Side-chain requirements for a minibinder against Cas2

The target is the CRISPR-associated protein Cas2 from Pseudomonadota: MANYIVAYDLHTPGQDYKSLREAFEAYGYYYKPLRSTWLIKTTQSSEQIRNNLMRVLDSNDKLIVLKLSGEAAWTNGFDNDWLQGFLNSP

The starting design is an 89-residue minibinder: GDEDEDDAGLSPAERKARRTMRRITRKLRRLKRDLLSGKKSAEEVDRELKRVIREQARLARKSRGDLSEKDIEEAQVAQTEVLNALDAQ

The predicted pose of the binder on its target:
């Protein structure tokens, strides 16, 4: 598995974001650290993740998927134990 | 290994969550088989896949921390295989 950060910009007011939330949660290994950002661990490539999430996005929505190198830092307000476990696994 | 033996030492909540994830993986593997054999159309498989994705999300949300990484990985691989098979249609 590899670690990814996914960020998006959703422009359609009143859009049902439940399907997007469910699409992220279905990865099973996830954390939502910020309002428009998820961390996931998956065997999928960046292209596969993008294609999967596009199925529940509008044409006006923007999304980016980045594979993580493992180096990270964060301010207070996050789940430290979760983040350490996520970054320490292969 | 026997799946019941793999559950040794787990709490009841952990056992249930892991069995449910393994069932989801079996559903995904069946969807791939049914698509490739022609038993189900691409439309039907896509519809059923969306339902399974909702099941996966519900399980992950309700059972956070109770799932094994091995079972999560197997479900993700199975899901990817269904998506790849649908794209090849």
């Amino acid at each position: 598995m590899a670690n990814y950060i996914v960020a998006y910009d959703l422009h359609t007011p009143g859009q049902d974001y439940k399907s997007l939330r469910e699409a992220f949660e279905a990865y099973g290994y996830y954390y939502k650290p910020l309002r428009s950002t998820w961390l996931i661990k998956t065997t999928q490539s960046s292209e596969q993740i993008r294609n999967n999430l596009m199925r529940v996005l509008d044409s006006n929505d923007k999304l980016i998927v980045l594979k993580l190198s493992g180096e990270a830092a964060w301010t207070n307000g996050f789940d430290n134990d979760w983040l350490q476990g996520f970054l320490n696994s292969p | 290994g026997d799946e019941d033996e793999d559950d040794a030492g787990l709490s009841p909540a952990e056992r249930k969550a892991r069995r449910t994830m393994r069932r989801i993986t079996r559903k995904l593997r069946r969807l791939k088989r049914d698509l490739l054999s022609g038993k189900k159309s691409a439309e039907e498989v896509d519809r059923e896949l969306k339902r399974v994705i909702r099941e996966q999300a519900r399980l992950a949300r309700k059972s956070r921390g109770d799932l094994s990484e091995k079972d999560i990985e197997e479900a993700q691989v199975a899901q990817t295989e269904v998506l790849n098979a649908l794209d090849a249609q």

The site spans two target helices and the neighbouring strands and loops. Binder helix 2 lies along the target's E22, E25 and A26. Binder helix 3 runs from the target's M1 and Y29, past Y27 and the K41 to Q44 stretch, to N52 and R55.

All structures and binding outcomes here are computed predictions, with no measurement behind them. Each step applies two changes to the working design, the best sequence so far, and is judged against it. Changes always refer to binder residues.

Step 1. Predicted binding with A60P/R61D worsens greatly. In the working design, A60 sits lightly against the target's E25, G28 and Y30, while R61 forms a salt bridge with target E25, close to target R21. The variant cannot be placed reliably. Proline may disrupt helix 2 and aspartate may repel E25, so either could be responsible.

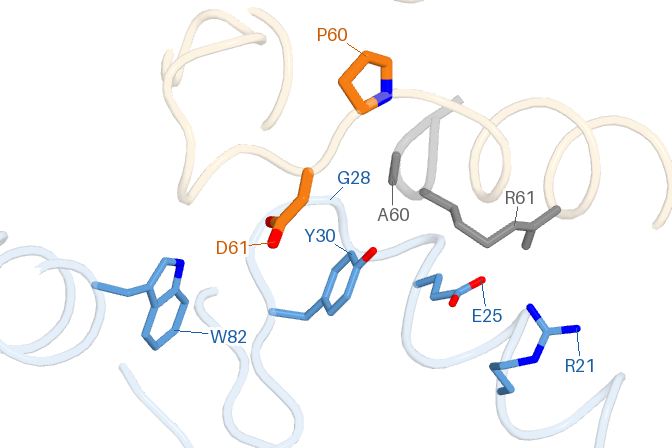
R61D/A60P laid onto the earlier pose near target R21, E25, G28, Y30 and W82, with old side chains gray, new ones orange and target residues blue. In every panel, a dashed line is a polar contact in that particular model; the discussion ignores those that don't recur across predictions.

Step 2. The sequence containing E69D/E73W is expected to bind more loosely. Binder E69 rests on target Y29, and binder E73 on target M1 and T43. The variant's position is uncertain, but aspartate might fall short of the tyrosine ring, or tryptophan might crowd its neighbours.

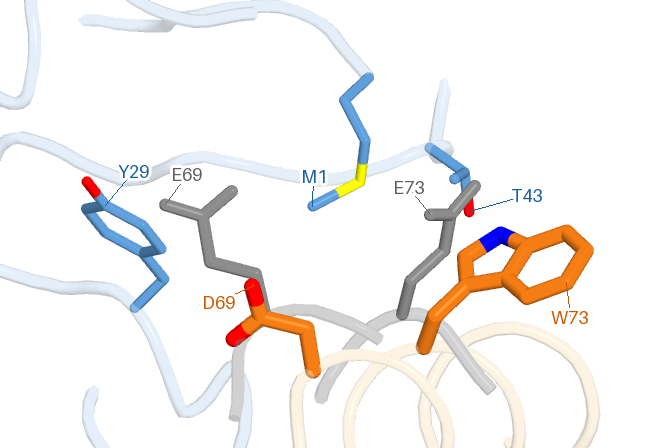
E73W/E69D beside target M1, Y29 and T43.

Step 3. Versus the working design, the R61H/Q79E variant is predicted to be much the weaker binder. No dependable arrangement emerges. Histidine, shorter than arginine and mostly neutral, is unlikely to keep the salt bridge to target E25. Glutamate also adds a charge where binder Q79 only brushes target Q44.

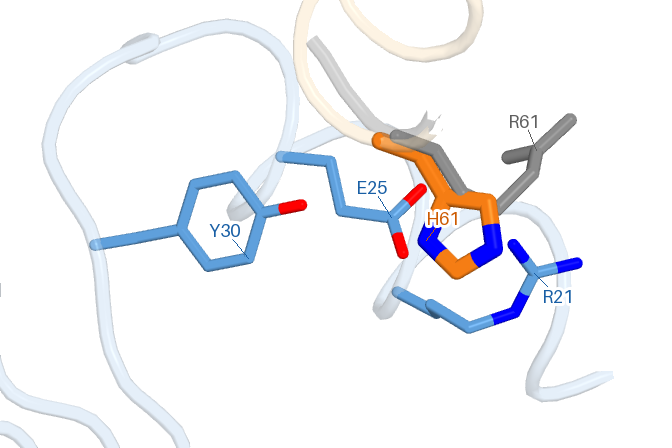
R61H laid onto the earlier pose, with target R21, E25 and Y30.

Step 4. According to the prediction, the Q56N/R64E variant binds worse than the working design. Binder N56 stays against target A26 and gains a hydrogen bond to its backbone. Binder E64, however, loses the arginine's bond to the backbone of target Y30 and finds no lasting partner. That loss, or the reversed charge, may outweigh the gain.

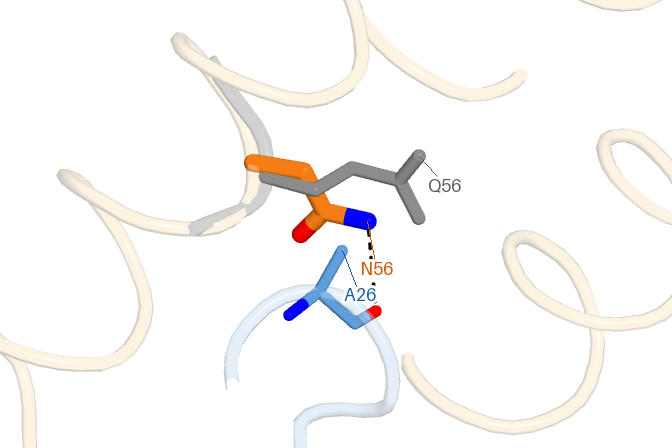
Q56N beside target A26.

Step 5. In this binder, R61K/E73Y sharply reduces modelled binding. The complex is too poorly defined to show new contacts. Lysine keeps the positive charge but may lack arginine's reach and geometry toward target E25. Alternatively, tyrosine may fit poorly beside target M1 and T43.

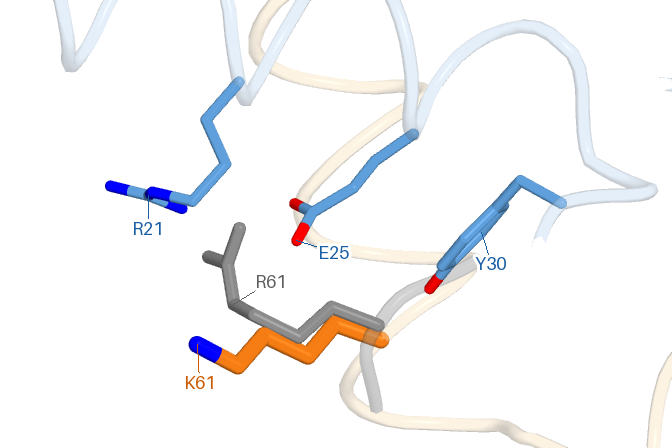
R61K with target R21, E25 and Y30.

Step 6. Assuming the binder acquires I53V/E73M, the complex is expected to be about as stable as before. Valine, like isoleucine, only grazes the target's E22, A23 and A26. Methionine keeps the contact with target M1 but not T43, suggesting that position 73 can do without its charge. Neither change is kept.

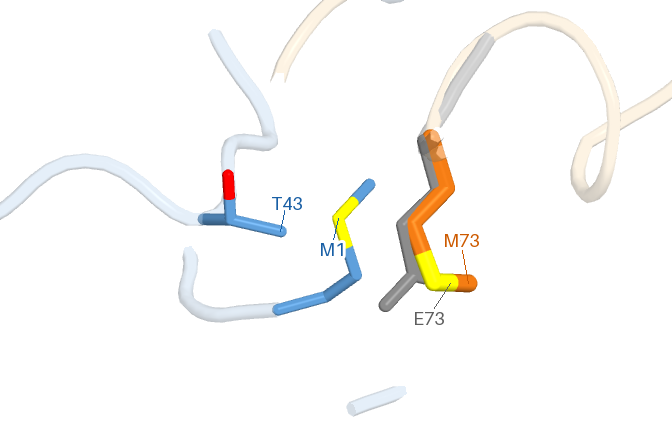
E73M with target M1 and T43.

Step 7. Computed binding with A57R/E73Y worsens markedly. The methyl group of binder A57 nestles against target E22 and E25. Arginine would complement their charge, yet the variant has no trustworthy placement, perhaps because there is too little room. The tyrosine, shared with step 5, may also contribute.

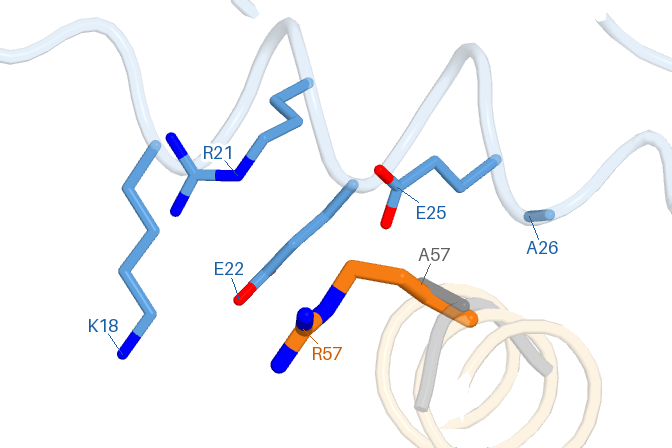
A57R among target K18, R21, E22, E25 and A26.

Step 8. The sequence containing A60L/R61E is predicted to bind far more loosely. Its contacts cannot be read with confidence. Glutamate at 61 would replace attraction to target E25 with repulsion, and leucine may be too bulky for the space beside target G28.

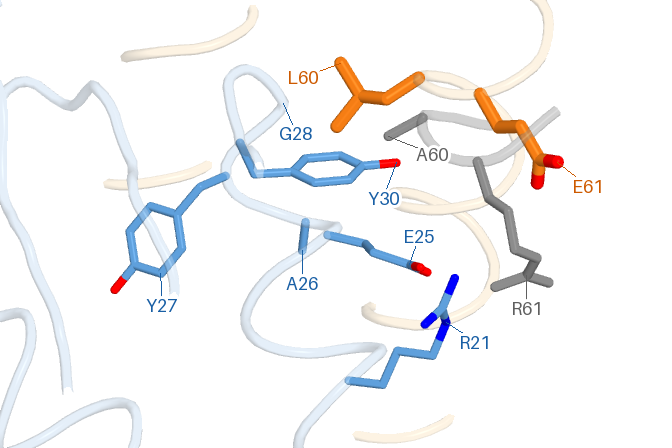
A60L/R61E with target R21, E25, A26, Y27, G28 and Y30.

Step 9. Versus the working design, the R54L/E69D variant is modelled as the weaker binder. Its position on the target is unresolved. Leucine removes a positive side chain lying against target E22, and aspartate shortens the one on target Y29. E69D now features in two setbacks, although never alone.

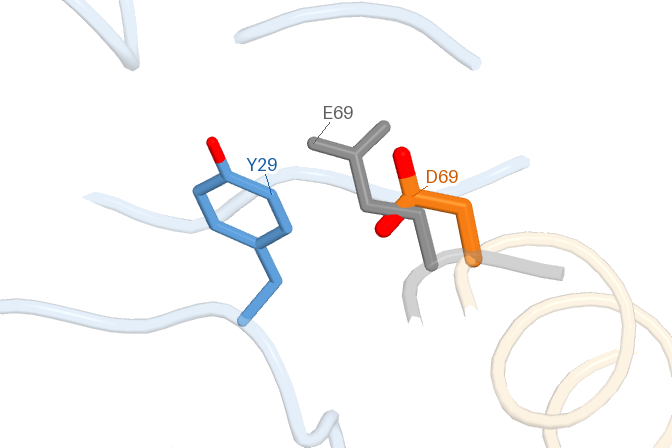
E69D beside target Y29.

Step 10. According to the prediction, the A57K/I72K variant binds far worse than the working design. Long, charged side chains replace nonpolar ones that fit against target E22 and E25 (position 57) and target G28 (position 72). No reliable complex results, and crowding or the cost of burying charge could explain why.

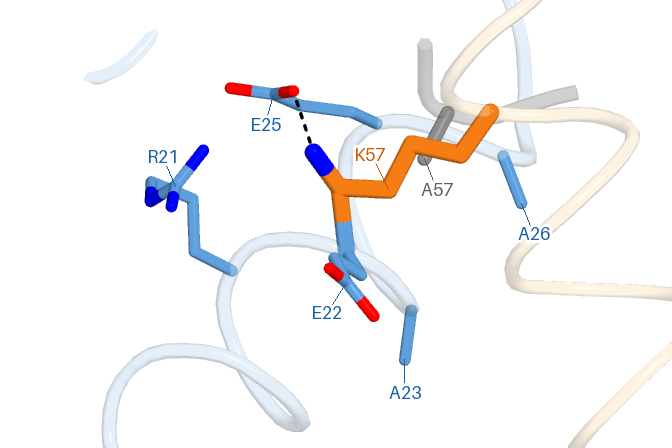
A57K among target R21, E22, A23, E25 and A26.

Step 11. In this binder, A60N/Q79M boosts predicted binding. Where alanine makes only glancing contact, binder N60 hydrogen-bonds to the backbone of target E25 and A26 and settles against G28. Binder M79 exchanges a marginal contact with target Q44 for packing against target Y27. A small amide suits exposed backbone, and methionine's flexible nonpolar chain suits an aromatic ring, so both may help. The pair enters the working design.

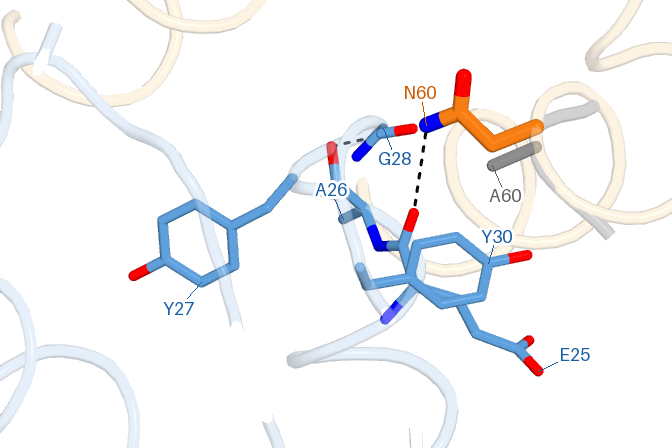
A60N with target E25, A26, Y27, G28 and Y30.

Step 12. Assuming the binder acquires R54D/R61Q, the complex is expected to be much less stable. The two arginines face the target's acidic E22 and E25, respectively. The variant's placement is doubtful, but aspartate could repel the first, and neutral glutamine cannot form a salt bridge with the second.

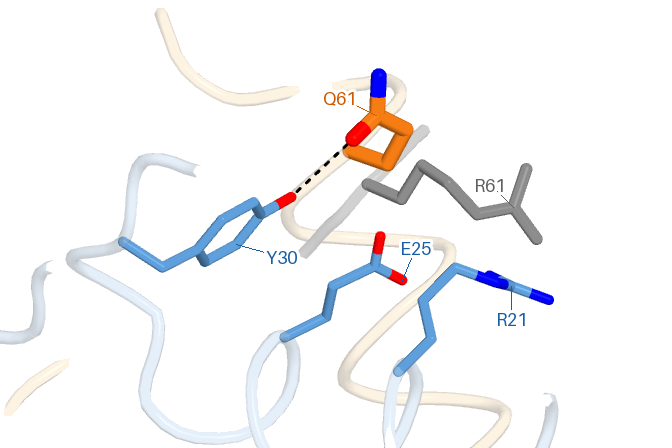
R61Q with target R21, E25 and Y30.

Step 13. Modelled binding with R54K/A57F worsens severely, leaving no credible arrangement to inspect. Lysine preserves the charge beside target E22, whereas phenylalanine puts a large ring where alanine meets target E22 and E25. Together with steps 7 and 10, this suggests a size limit at 57.

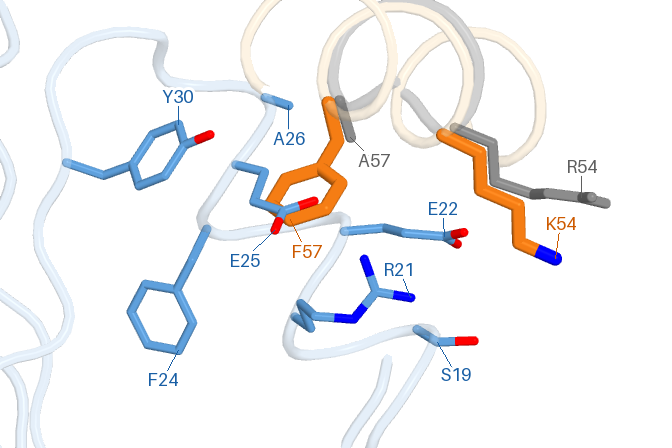
A57F/R54K laid onto the earlier pose, with target S19, R21, E22, F24, E25, A26 and Y30.

Step 14. The sequence containing I72Q/L83F is computed to bind far more loosely. Binder Q72 only skims target G28, where isoleucine fits closely, while binder F83 retains leucine's contacts with target N52 and R55. Elsewhere, binder E73 leaves target M1, and binder Q76 loses its bond to the backbone of target K41. Either change may have unseated helix 3.

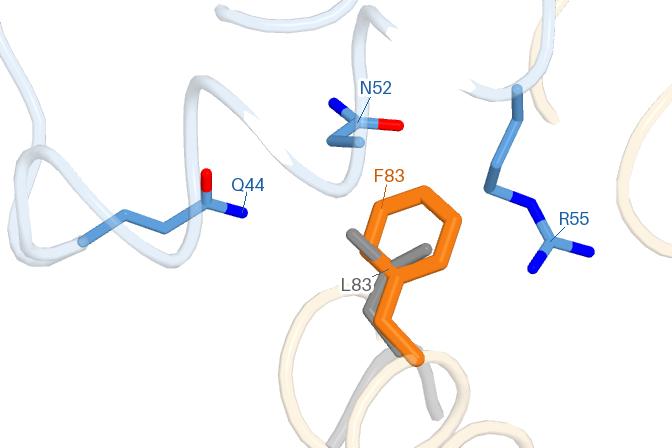
L83F with target Q44, N52 and R55.

Step 15. Versus the working design, the R64G/L83V variant is predicted to be about as good a binder. By now binder R64 only grazes target W82, so glycine has little contact to lose. Valine still meets target N52 and R55, and binder T80 gains contact with target Q48. The working design stays as it is.

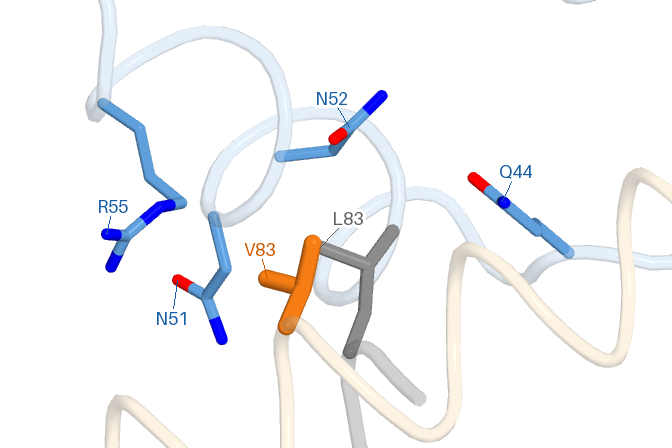
L83V with target Q44, N51, N52 and R55.

Step 16. According to the prediction, the R64H/D87S variant binds much like the working design. Neither new side chain holds on to the target, so the faint contact with target W82 and the salt bridge from binder D87 to target R55 both disappear. That bridge, near the binder's end, appears dispensable. The changes are not retained.

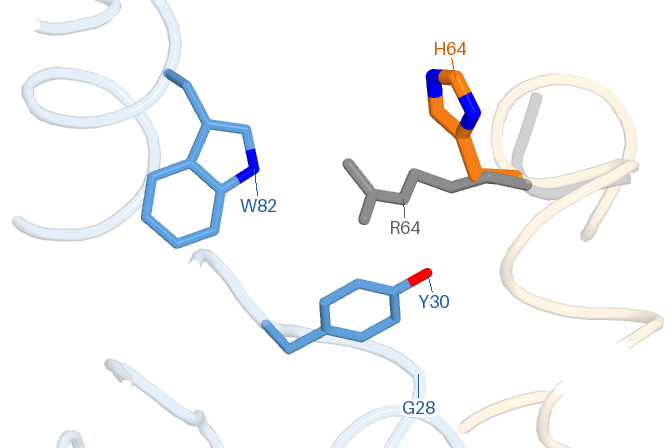
R64H with target G28, Y30 and W82.

Step 17. In this binder, E73H/V77P does not appreciably alter computed binding. Histidine reaches target Y29 as well as M1, while proline gives up valine's slight contact with target T43. Binder Q56 loses a bond to the backbone of target A26, and binder M79 leaves target Y27. Gains and losses may cancel, and the pair is set aside.

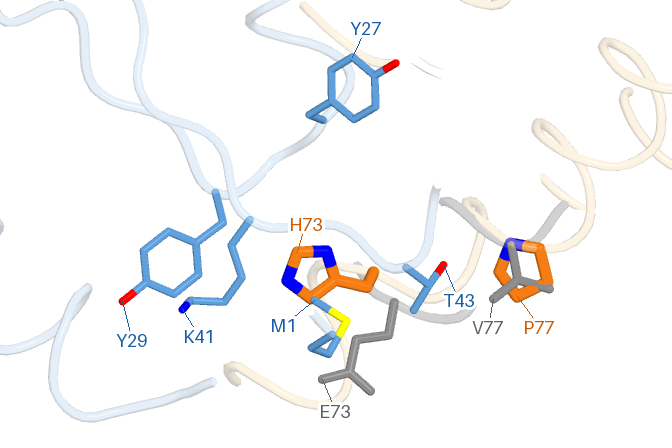
E73H/V77P with target M1, Y27, Y29, K41 and T43.

Step 18. Assuming the binder acquires E73F/L83N, the complex is expected to be more stable. Phenylalanine extends the contact with target M1 to Y29 and K41. Where leucine simply rests against target N52 and R55, asparagine hydrogen-bonds to both, and its backbone also bonds to R55. Binder I53 now meets target A26 too. The broader packing and the better polar match could each contribute, and both changes are carried forward.

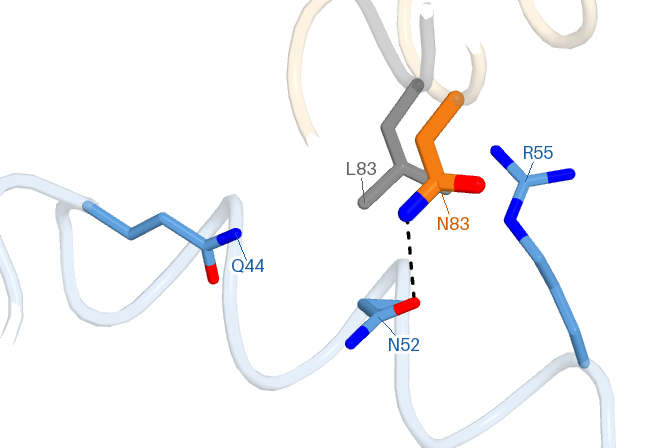
L83N with target Q44, N52 and R55.

Step 19. Predicted binding with L49Y/F73E improves. Binder L49 has no persistent partner, but tyrosine hydrogen-bonds to target N52 and lies against R55. Binder K50 also gains contact with R55, including a bond to its backbone. The restored E73 touches only target M1, binder I72 moves from target G28 to Y29, and binder T80 loses packing against target Q44. The tyrosine plausibly outweighs the losses, although it is not tested alone. Both changes are kept.

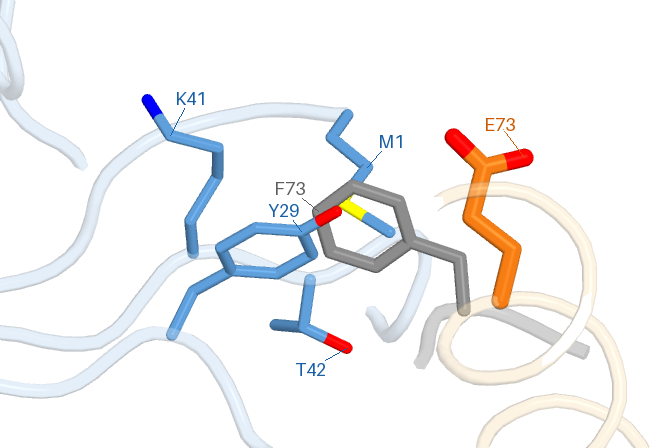
F73E with target M1, Y29, K41 and T42.

The best design overall carries L49Y/A60N/Q79M/L83N. Its interface is modelled with confidence, and it is predicted to bind far better than the start. Its sequence is: GDEDEDDAGLSPAERKARRTMRRITRKLRRLKRDLLSGKKSAEEVDREYKRVIREQARLNRKSRGDLSEKDIEEAQVAMTEVNNALDAQ

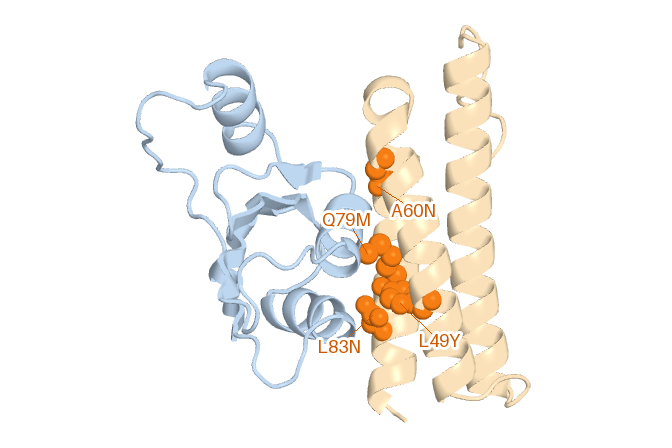
The final complex, with the target pale blue, the binder pale orange and side chains that differ from the start as orange spheres.

Because the changes come in pairs, the preferences of single positions remain inferences. Along the target's E22 to G28, the predictions favor a small residue at binder position 57, an amide at 60 that bonds to backbone, and arginine at 61 opposite target E25. In the middle of the site they favor nonpolar side chains at 72 and 79, against target Y29 and Y27. Binder Q76, never varied, bonds there to target T42 and the backbone of Y27, K41 and T43. Around target N52 and R55, they favor side chains that both pack and hydrogen-bond, as binder Y49 and N83 do, alongside the salt bridge from binder D46.

Position 73 accepts several kinds of side chain, and 64 and 87 appear to matter little once N60 and M79 are present. The predictions argue against enlarging A57, replacing R61 or making I72 polar, since every such variant fares far worse. They also counsel caution over replacing R54, shortening E69, or placing tyrosine or tryptophan at 73.